Mutants of a nanobody designed against a ChrR-like cupin domain-containing protein

The target was a ChrR-like cupin domain-containing protein from Pseudomonadota.

Target sequence: MMLARQEERAWTDSGITGVQICPTWNGNDGDGGYLARFQAGARFPTHSHHGWEQIFVIAGAIRFNDVEMRAGDVLQVQGSDAHEACALEETLLFVAHHGGIEMLE

Starting nanobody (VHH), numbered sequentially along the chain: QVQLQESGGGLVQAGGSLRLSCAASGYTSSIIFMAWYRQAPGKEREFVAAIIRDFMITYADSVKGRFTISRDNAKNTVYLQMNSLKPEDTAVYYCAAVSLRGGRPKEYWGQGTQVTVSS

The predicted pose of the binder on its target:
């Protein structure tokens, strides 16, 4: 059992401008979970998936390709589907994943 | 506790290559994130590349296509292969790691290794 308290989050660079991450756990084969914090207008580049990810918007608003999401929305991404993401405002999300991603840009 | 030791720095001519290593020791099973940063004289430390365990690899735009980050199968050593080096790559290169132990993140830094690229 691993508890990640809100007050003890450590935000690290993601290598993507305006996007910081806070991993909450990692398993084998690219399994894990992380929080992501986007500045307004920040863009996560187009990438593909070796497995799947589930994205929960905790706060703010963000667009995945042509799909707008707001706080409380959940998106499931399967297989090799590729997407980018662009924050419409300051946004906080949680991502659970199986398998890694490959940057296409 | 985690200790990080960089190696592989040195002097190289522009267009050349170097391979940096970062060996981690101590409680390494809790390391989830390892990264390279660099700091040139008079500038702030900047991100170079990161590897998140079996999930994602990212690079700063200035090094994409020239640098490759990789990890040893034993998962205790991270490498930075630097090709097509330019004078602007001259900096002290630092290894950083983030561990998660009981859900508490902790950040560790190496002492740095000097890379000098001559014209």

All structures and binding outcomes described here were computationally predicted, and none was measured.

1. The binder was modified by F33Y in CDR1, and its predicted affinity for the target rose. Phe33 had only grazed target Thr12 and Asp13, whereas Tyr33 formed a hydrogen bond to the Asp13 backbone. The added hydroxyl probably gave the ring a polar anchor on this target loop. The mutant became the parent, the design on which further mutations were made and against which they were judged.

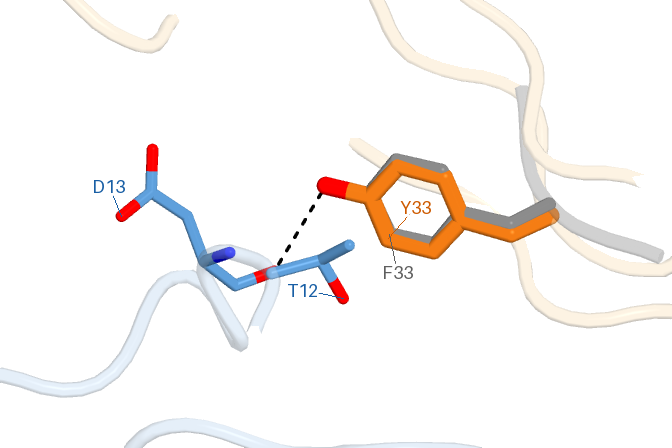
The F33Y site, with the old side chain in gray, the new one in orange and target Thr12 and Asp13 in blue. The close-ups each come from a single predicted structure, whose polar contacts are dashed; the text counts only contacts that most of the models share.

2. The L100R mutant was predicted to associate with the target less readily than the parent. In CDR3, Leu100 had rested against target Pro23, Thr24 and Trp25. Arg100 hydrogen-bonded to the Pro23 backbone but packed only against Thr24, and binder Ile32 lost its contact with target Asn26. This strand appeared to suit a nonpolar side chain better than a long, charged one, and Leu100 was retained.

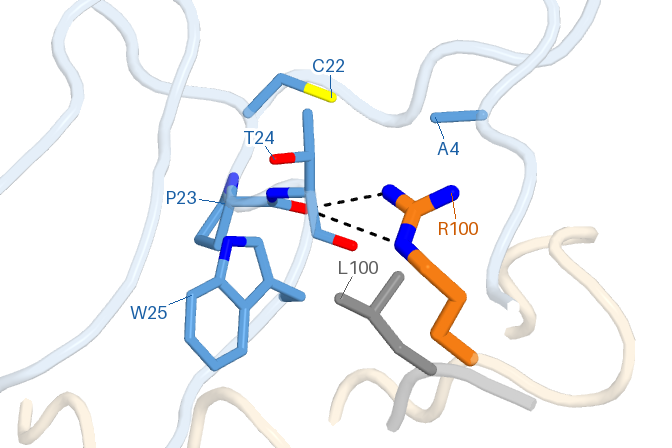
The L100R mutation beside target Pro23, Thr24 and Trp25.

3. The CDR2 mutation F55R improved the computed affinity. Like Phe55, Arg55 lay against target Tyr34 and His97 and shared a main-chain hydrogen bond with Ile101. It gave up packing against target Gly100 and Ile101, but added a salt bridge to Glu53 and hydrogen bonds to Tyr34 and the Gly99 backbone. A flexible side chain may have fitted this site better than a rigid ring, although the contribution of the new polar bonds could not be separated from that of shape. This mutant became the parent.

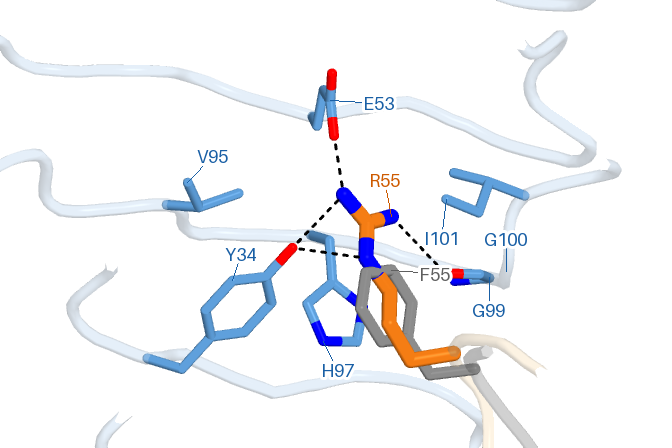
The F55R mutation with target Tyr34, Glu53, His97, Gly99 and Ile101.

4. When the double mutant I32V/E107Q was assessed, its predicted binding was stronger than the parent's. Val32 in CDR1 kept the contacts of Ile32 with target Pro23 and Asn26. In CDR3, Gln107 lightly touched target Thr12, where Glu107 had made no steady contact. Elsewhere, binder Arg53 gained a hydrogen bond to the backbone of target Gly27, and binder Val98 settled against target Thr12. Neither mutation could be credited alone, and both were carried into the new parent.

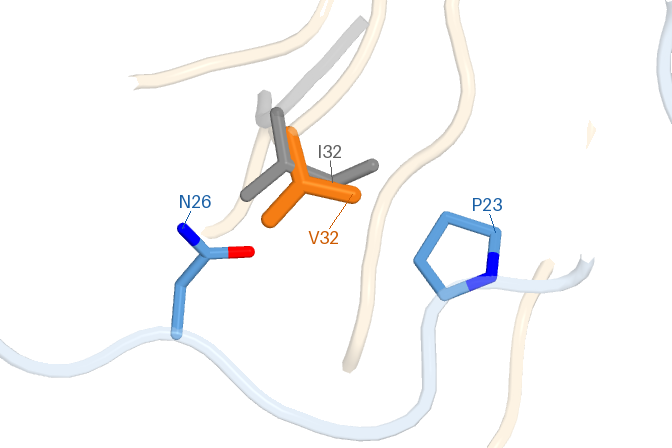
The I32V mutation next to target Pro23 and Asn26.

5. The R55K mutant showed greatly reduced binding in the prediction. Lys55 rested only on target Gly100, having lost the arginine's interactions with Tyr34, Glu53, His97 and Ile101. Binder Arg53 and Asp54 also lost their respective contacts with target Gly27 and Gly30. A positive charge alone was apparently not enough to seat this part of CDR2, and the mutation was dropped.

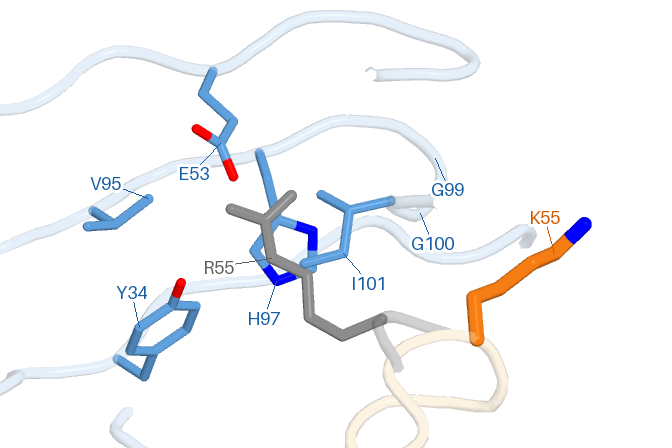
The R55K mutation among target Tyr34, Glu53, His97 and Gly100.

6. With R55T introduced, the binder's modelled affinity fell sharply. Thr55 preserved the main-chain hydrogen bond to target Ile101 but no longer engaged Tyr34, Glu53 or His97, and the bond from binder Arg53 to target Gly27 disappeared. Threonine was probably too short and polar to cover the two target rings, and the backbone pairing did not compensate. The parent was kept.

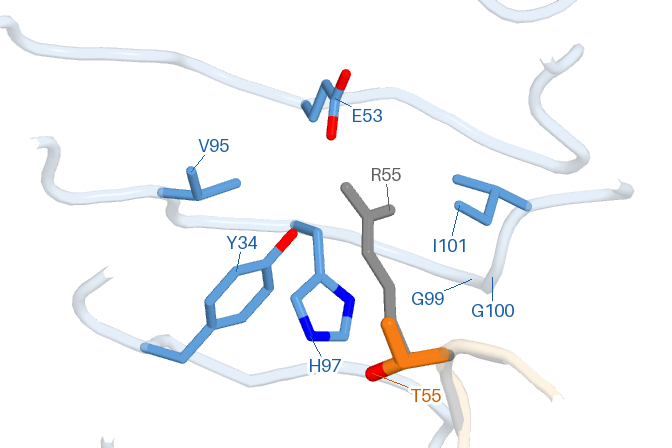
The R55T mutation with target Tyr34, Glu53, His97 and Ile101.

7. The R55I mutant was expected to bind about as readily as the parent. Ile55 lacked the salt bridge to target Glu53 and the hydrogen bond to Tyr34, yet kept the packing against Tyr34 and His97 and the backbone bond to Ile101. Binder Asp54 gained a main-chain hydrogen bond with target Gly100. This suggested that the salt bridge was dispensable when an aliphatic side chain covered the two rings. Without a gain, the mutation was not adopted.

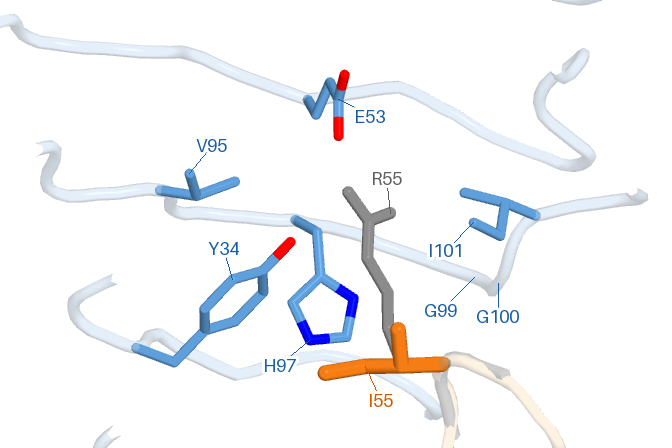
The R55I mutation near target Tyr34, His97, Gly100 and Ile101.

8. The L100V mutation left predicted affinity essentially as it was. The shorter Val100 stayed against target Pro23 and Thr24 but did not reach Trp25. Together with L100R, this implied that nonpolar contact with target Pro23 mattered more than contact with Trp25. Leucine remained in the parent.

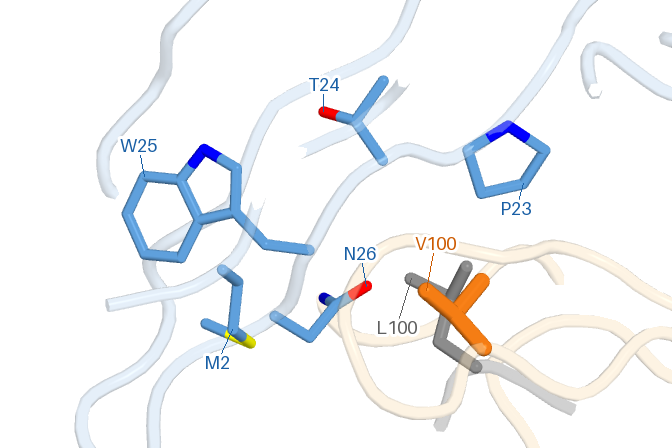
The L100V mutation alongside target Pro23, Thr24, Trp25 and Asn26.

9. For the Y33K mutant, computed binding was far weaker than that of the parent. In the current parent, Tyr33 lay against target Thr12, Asp13 and Ile21 and hydrogen-bonded to Thr12 and the Asp13 backbone. Lys33 reproduced the hydrogen bonds but none of the packing. The broad face of the ring therefore seemed to supply something that a slender polar chain could not, and Tyr33 was retained.

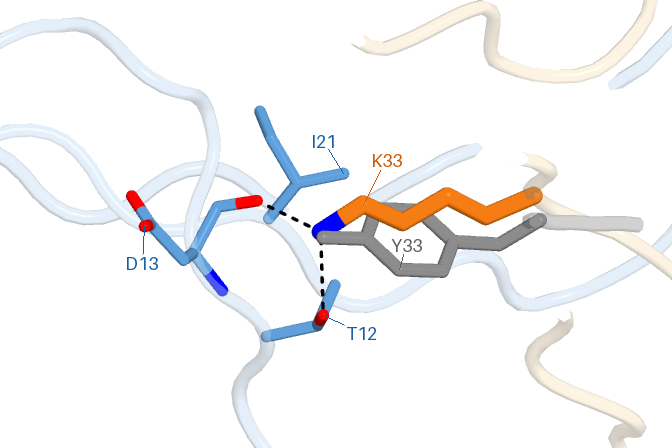
The Y33K mutation with target Thr12, Asp13 and Ile21.

10. The M56G mutant showed a large drop in predicted binding. Met56 in CDR2 had nestled against target Phe44 and Ile101. The mutant could not be placed reliably on the target, so its contacts were unknown. Glycine removes the hydrophobic side chain and loosens the backbone, and either effect could have contributed. The mutation was discarded.

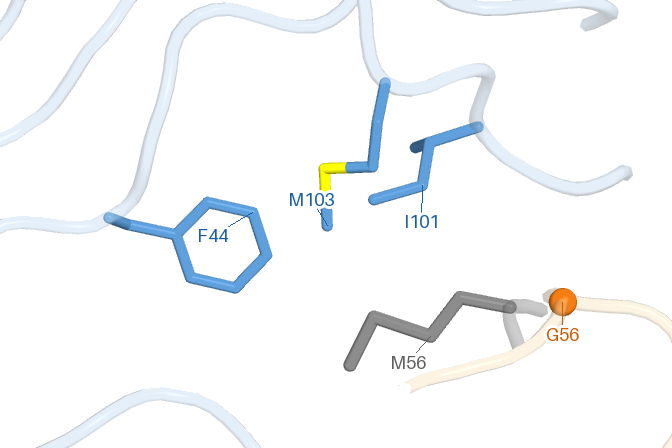
The M56G mutant laid onto the parent's pose, with target Phe44, Ile101 and Met103.

11. The binder was altered by R104H in CDR3, and its expected affinity fell. Arg104, which formed a salt bridge with target Glu8 in the starting design, only brushed Leu3 and Glu8 in the parent. His104 packed against Glu8 and hydrogen-bonded to it, while binder Val98 gained contact with target Pro23. These added contacts did not explain the decline. Arg104 was kept.

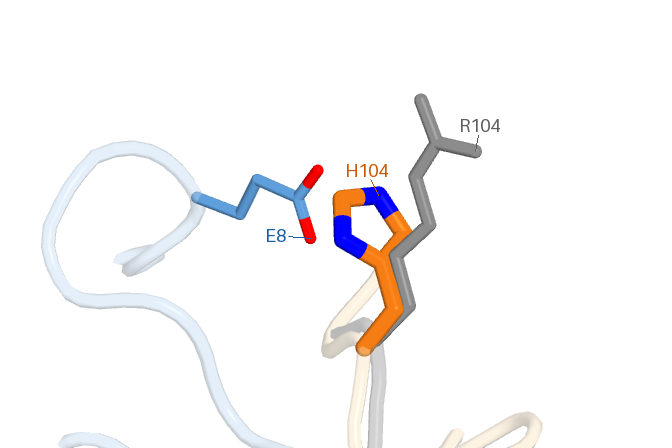
The R104H mutation beside target Glu8.

12. The Y33F/G103A mutant was modelled as associating much less readily than the parent. Phe33 retained only the packing against target Thr12, and binder Phe47 lost contact with target Asp13. In CDR3, Ala103 pressed against target Met2 and Ala4, which Gly103 had merely skimmed, and binder Arg55 gained a bond to the target Gly99 backbone. A cost for removing the tyrosine hydroxyl would agree with the first mutant, but the share due to G103A was unresolved. Neither mutation was kept.

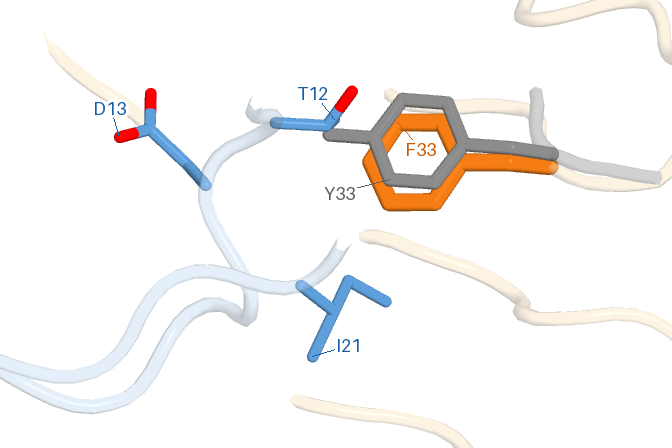
The Y33F mutation near target Thr12, Asp13 and Ile21.

13. Together, Y33N and I52Q greatly weakened predicted affinity. In the parent, Ile52 of CDR2 lay against target Ser14 and Ile21, the latter also contacted by binder Tyr33. No dependable binding pose emerged for the mutant. Two polar amides may have been poor substitutes for the nonpolar surfaces meeting target Ile21, but their effects could not be separated. The parent was unchanged.

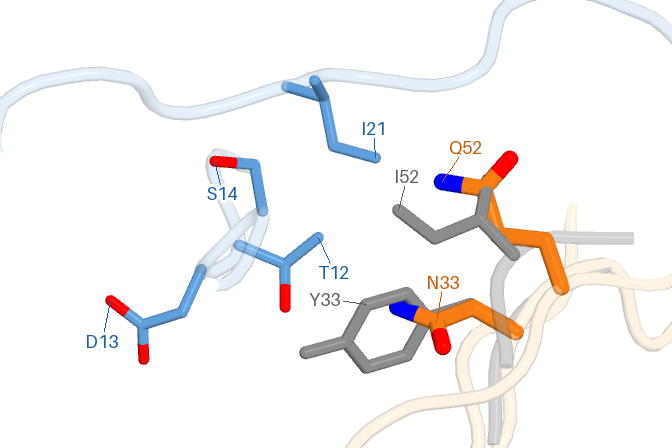
The Y33N/I52Q mutant laid onto the parent's pose, with target Thr12, Asp13, Ser14 and Ile21.

14. Binding of the P105E mutant was computed to be on par with the parent's. Pro105 in CDR3 had sat against target Arg9 and Ala10. Glu105 instead contacted target Ala10 and Cys22 and hydrogen-bonded to the Ala10 backbone. The new interactions may have offset the loss of the Arg9 contact and of proline's rigidity. The mutation was not carried forward.

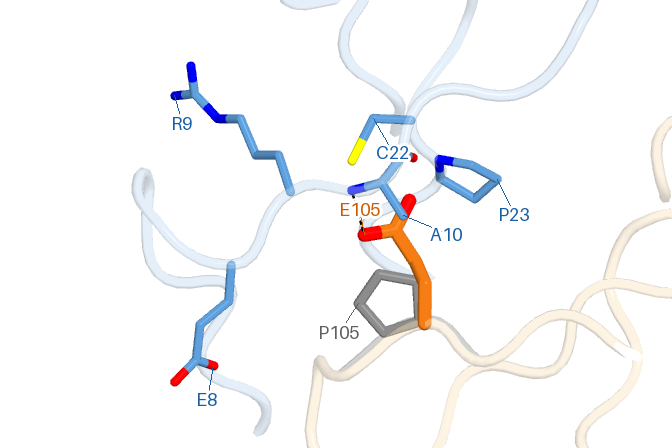
The P105E mutation with target Arg9, Ala10 and Cys22.

15. The G103W mutant showed much poorer predicted binding. Gly103 had made only glancing contact with target Met2, Leu3, Ala4 and Thr24. Trp103 leaned on Met2 and Leu3, but binder Arg53 lost its hydrogen bond to target Gly27. The bulky indole may have shifted the binder, or CDR3 may have needed a backbone conformation that favors glycine. Gly103 was retained.

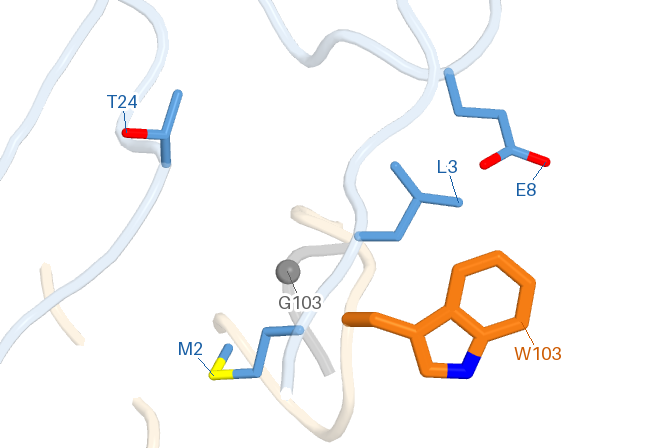
The G103W mutation among target Met2, Leu3, Glu8 and Thr24.

16. When M56L and P105L were introduced together, modelled affinity fell steeply. Leu56 kept contact with target Ile101 but exchanged Phe44 for Met103, while Leu105 kept target Ala10 but exchanged Arg9 for Pro23. Binder Arg55 gained a bond to the target Gly99 backbone. These modest exchanges did not readily account for so large a loss, which could not be assigned to either mutation. Both were set aside.

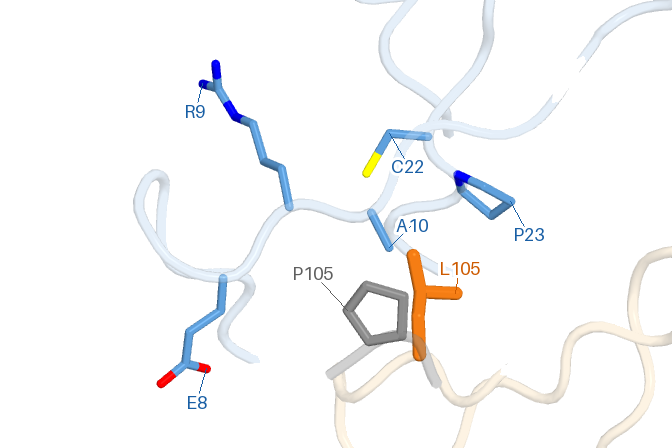
The P105L mutation next to target Arg9, Ala10 and Pro23.

17. The R55L mutant was predicted to associate about as readily as the parent. Like isoleucine, Leu55 covered target Tyr34 and His97 and kept the main-chain bond to Ile101, without the arginine's side-chain polar bonds. This supported the inference that packing against those rings mattered more than charge. Such packing was not the whole explanation, since Phe55 had also made it and had ranked below arginine. Arg55 stayed in place.

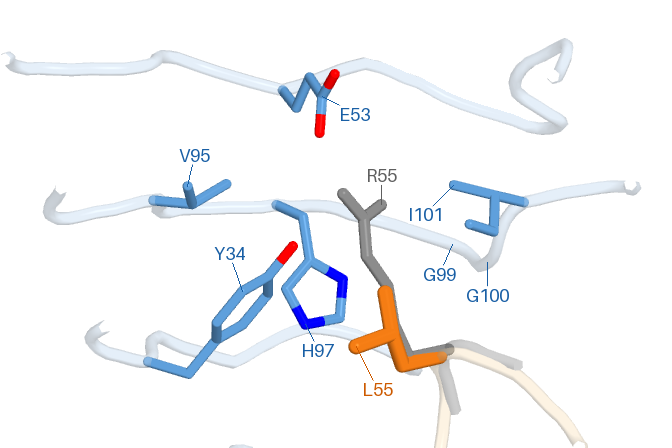
The R55L mutation with target Tyr34, Glu53, His97 and Ile101.

18. The M56W mutation severely weakened computed affinity. Trp56 kept the methionine's contacts with target Phe44 and Ile101, added Ile21, Tyr34 and Met103, and hydrogen-bonded to the Ser14 backbone. Binder Arg55 also gained a bond to the target Gly99 backbone. The contacts alone did not explain the result, although a large, rigid ring may have crowded a space that suited flexible methionine. Met56 was kept.

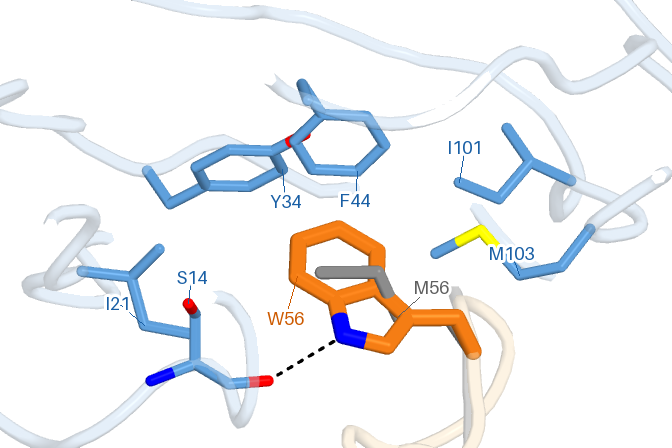
The M56W mutation among target Ser14, Ile21, Tyr34, Phe44, Ile101 and Met103.

19. For the G102M mutant, expected binding was comparable to the parent's. Gly102 in CDR3 had grazed target Met2 and Leu3, and Met102 made only slight contact with Leu3. The position probably lay at the rim of the interface, where an added side chain made little difference. The mutation was not adopted.

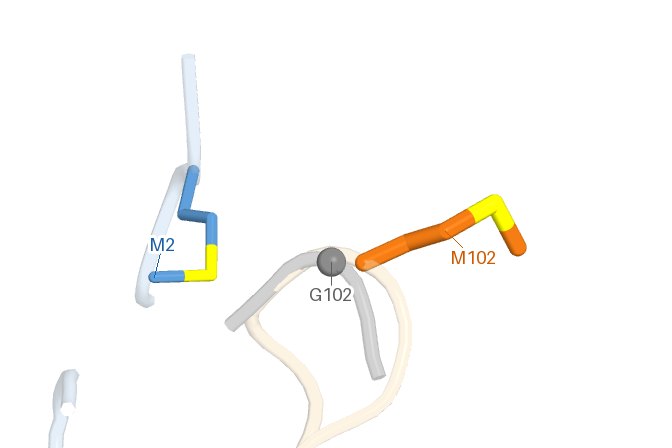
The G102M mutation beside target Met2.

The best design overall was mutant 4, which carried I32V, F33Y, F55R and E107Q. Its predicted binding was far better than that of the starting nanobody, and its interface was modelled with confidence.

Final sequence: QVQLQESGGGLVQAGGSLRLSCAASGYTSSIVYMAWYRQAPGKEREFVAAIIRDRMITYADSVKGRFTISRDNAKNTVYLQMNSLKPEDTAVYYCAAVSLRGGRPKQYWGQGTQVTVSS

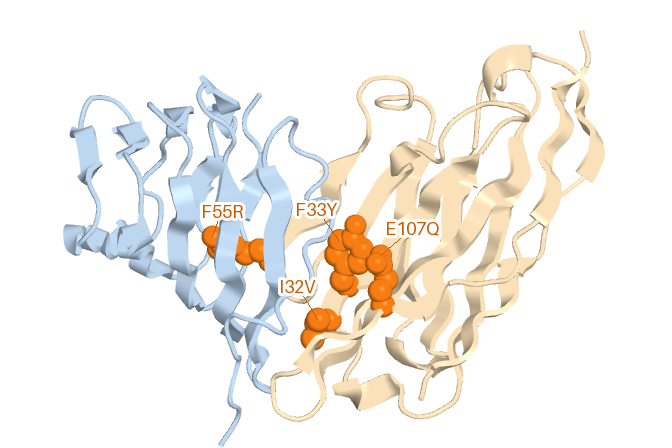
The whole final complex, with the target in pale blue, the binder in pale orange and the side chains that differ from the start as orange spheres.

The predictions favored an interface built around binder positions 33, 55 and 56. At position 33 they preferred tyrosine, which combined ring packing with hydrogen bonds at target Thr12 and Asp13. At position 55 they favored a non-aromatic side chain that lay against target Tyr34 and His97 while the backbone paired with Ile101. Arginine, isoleucine and leucine served about equally, whereas lysine and threonine fared far worse. At position 56, methionine against target Phe44 and Ile101 was strongly preferred to both glycine and tryptophan.

In CDR3, the predictions favored leucine or valine at position 100 against target Pro23 and Thr24, glycine at 103, and arginine over histidine at 104, while tolerating methionine at 102 and glutamate at 105. Val32 and Gln107 were favored as a pair. Binder Tyr37, Phe47, Ile52, Thr58 and Val98 lined the target loop from Thr12 to Gly15, and binder Arg53 and Asp54 met target Asn26, Gly27 and Gly30, although none of these was mutated alone. The predictions argued against removing the ring or hydroxyl of binder Tyr33, placing arginine at 100, or adding tryptophan at 56 or 103, even where the larger side chain made new contacts.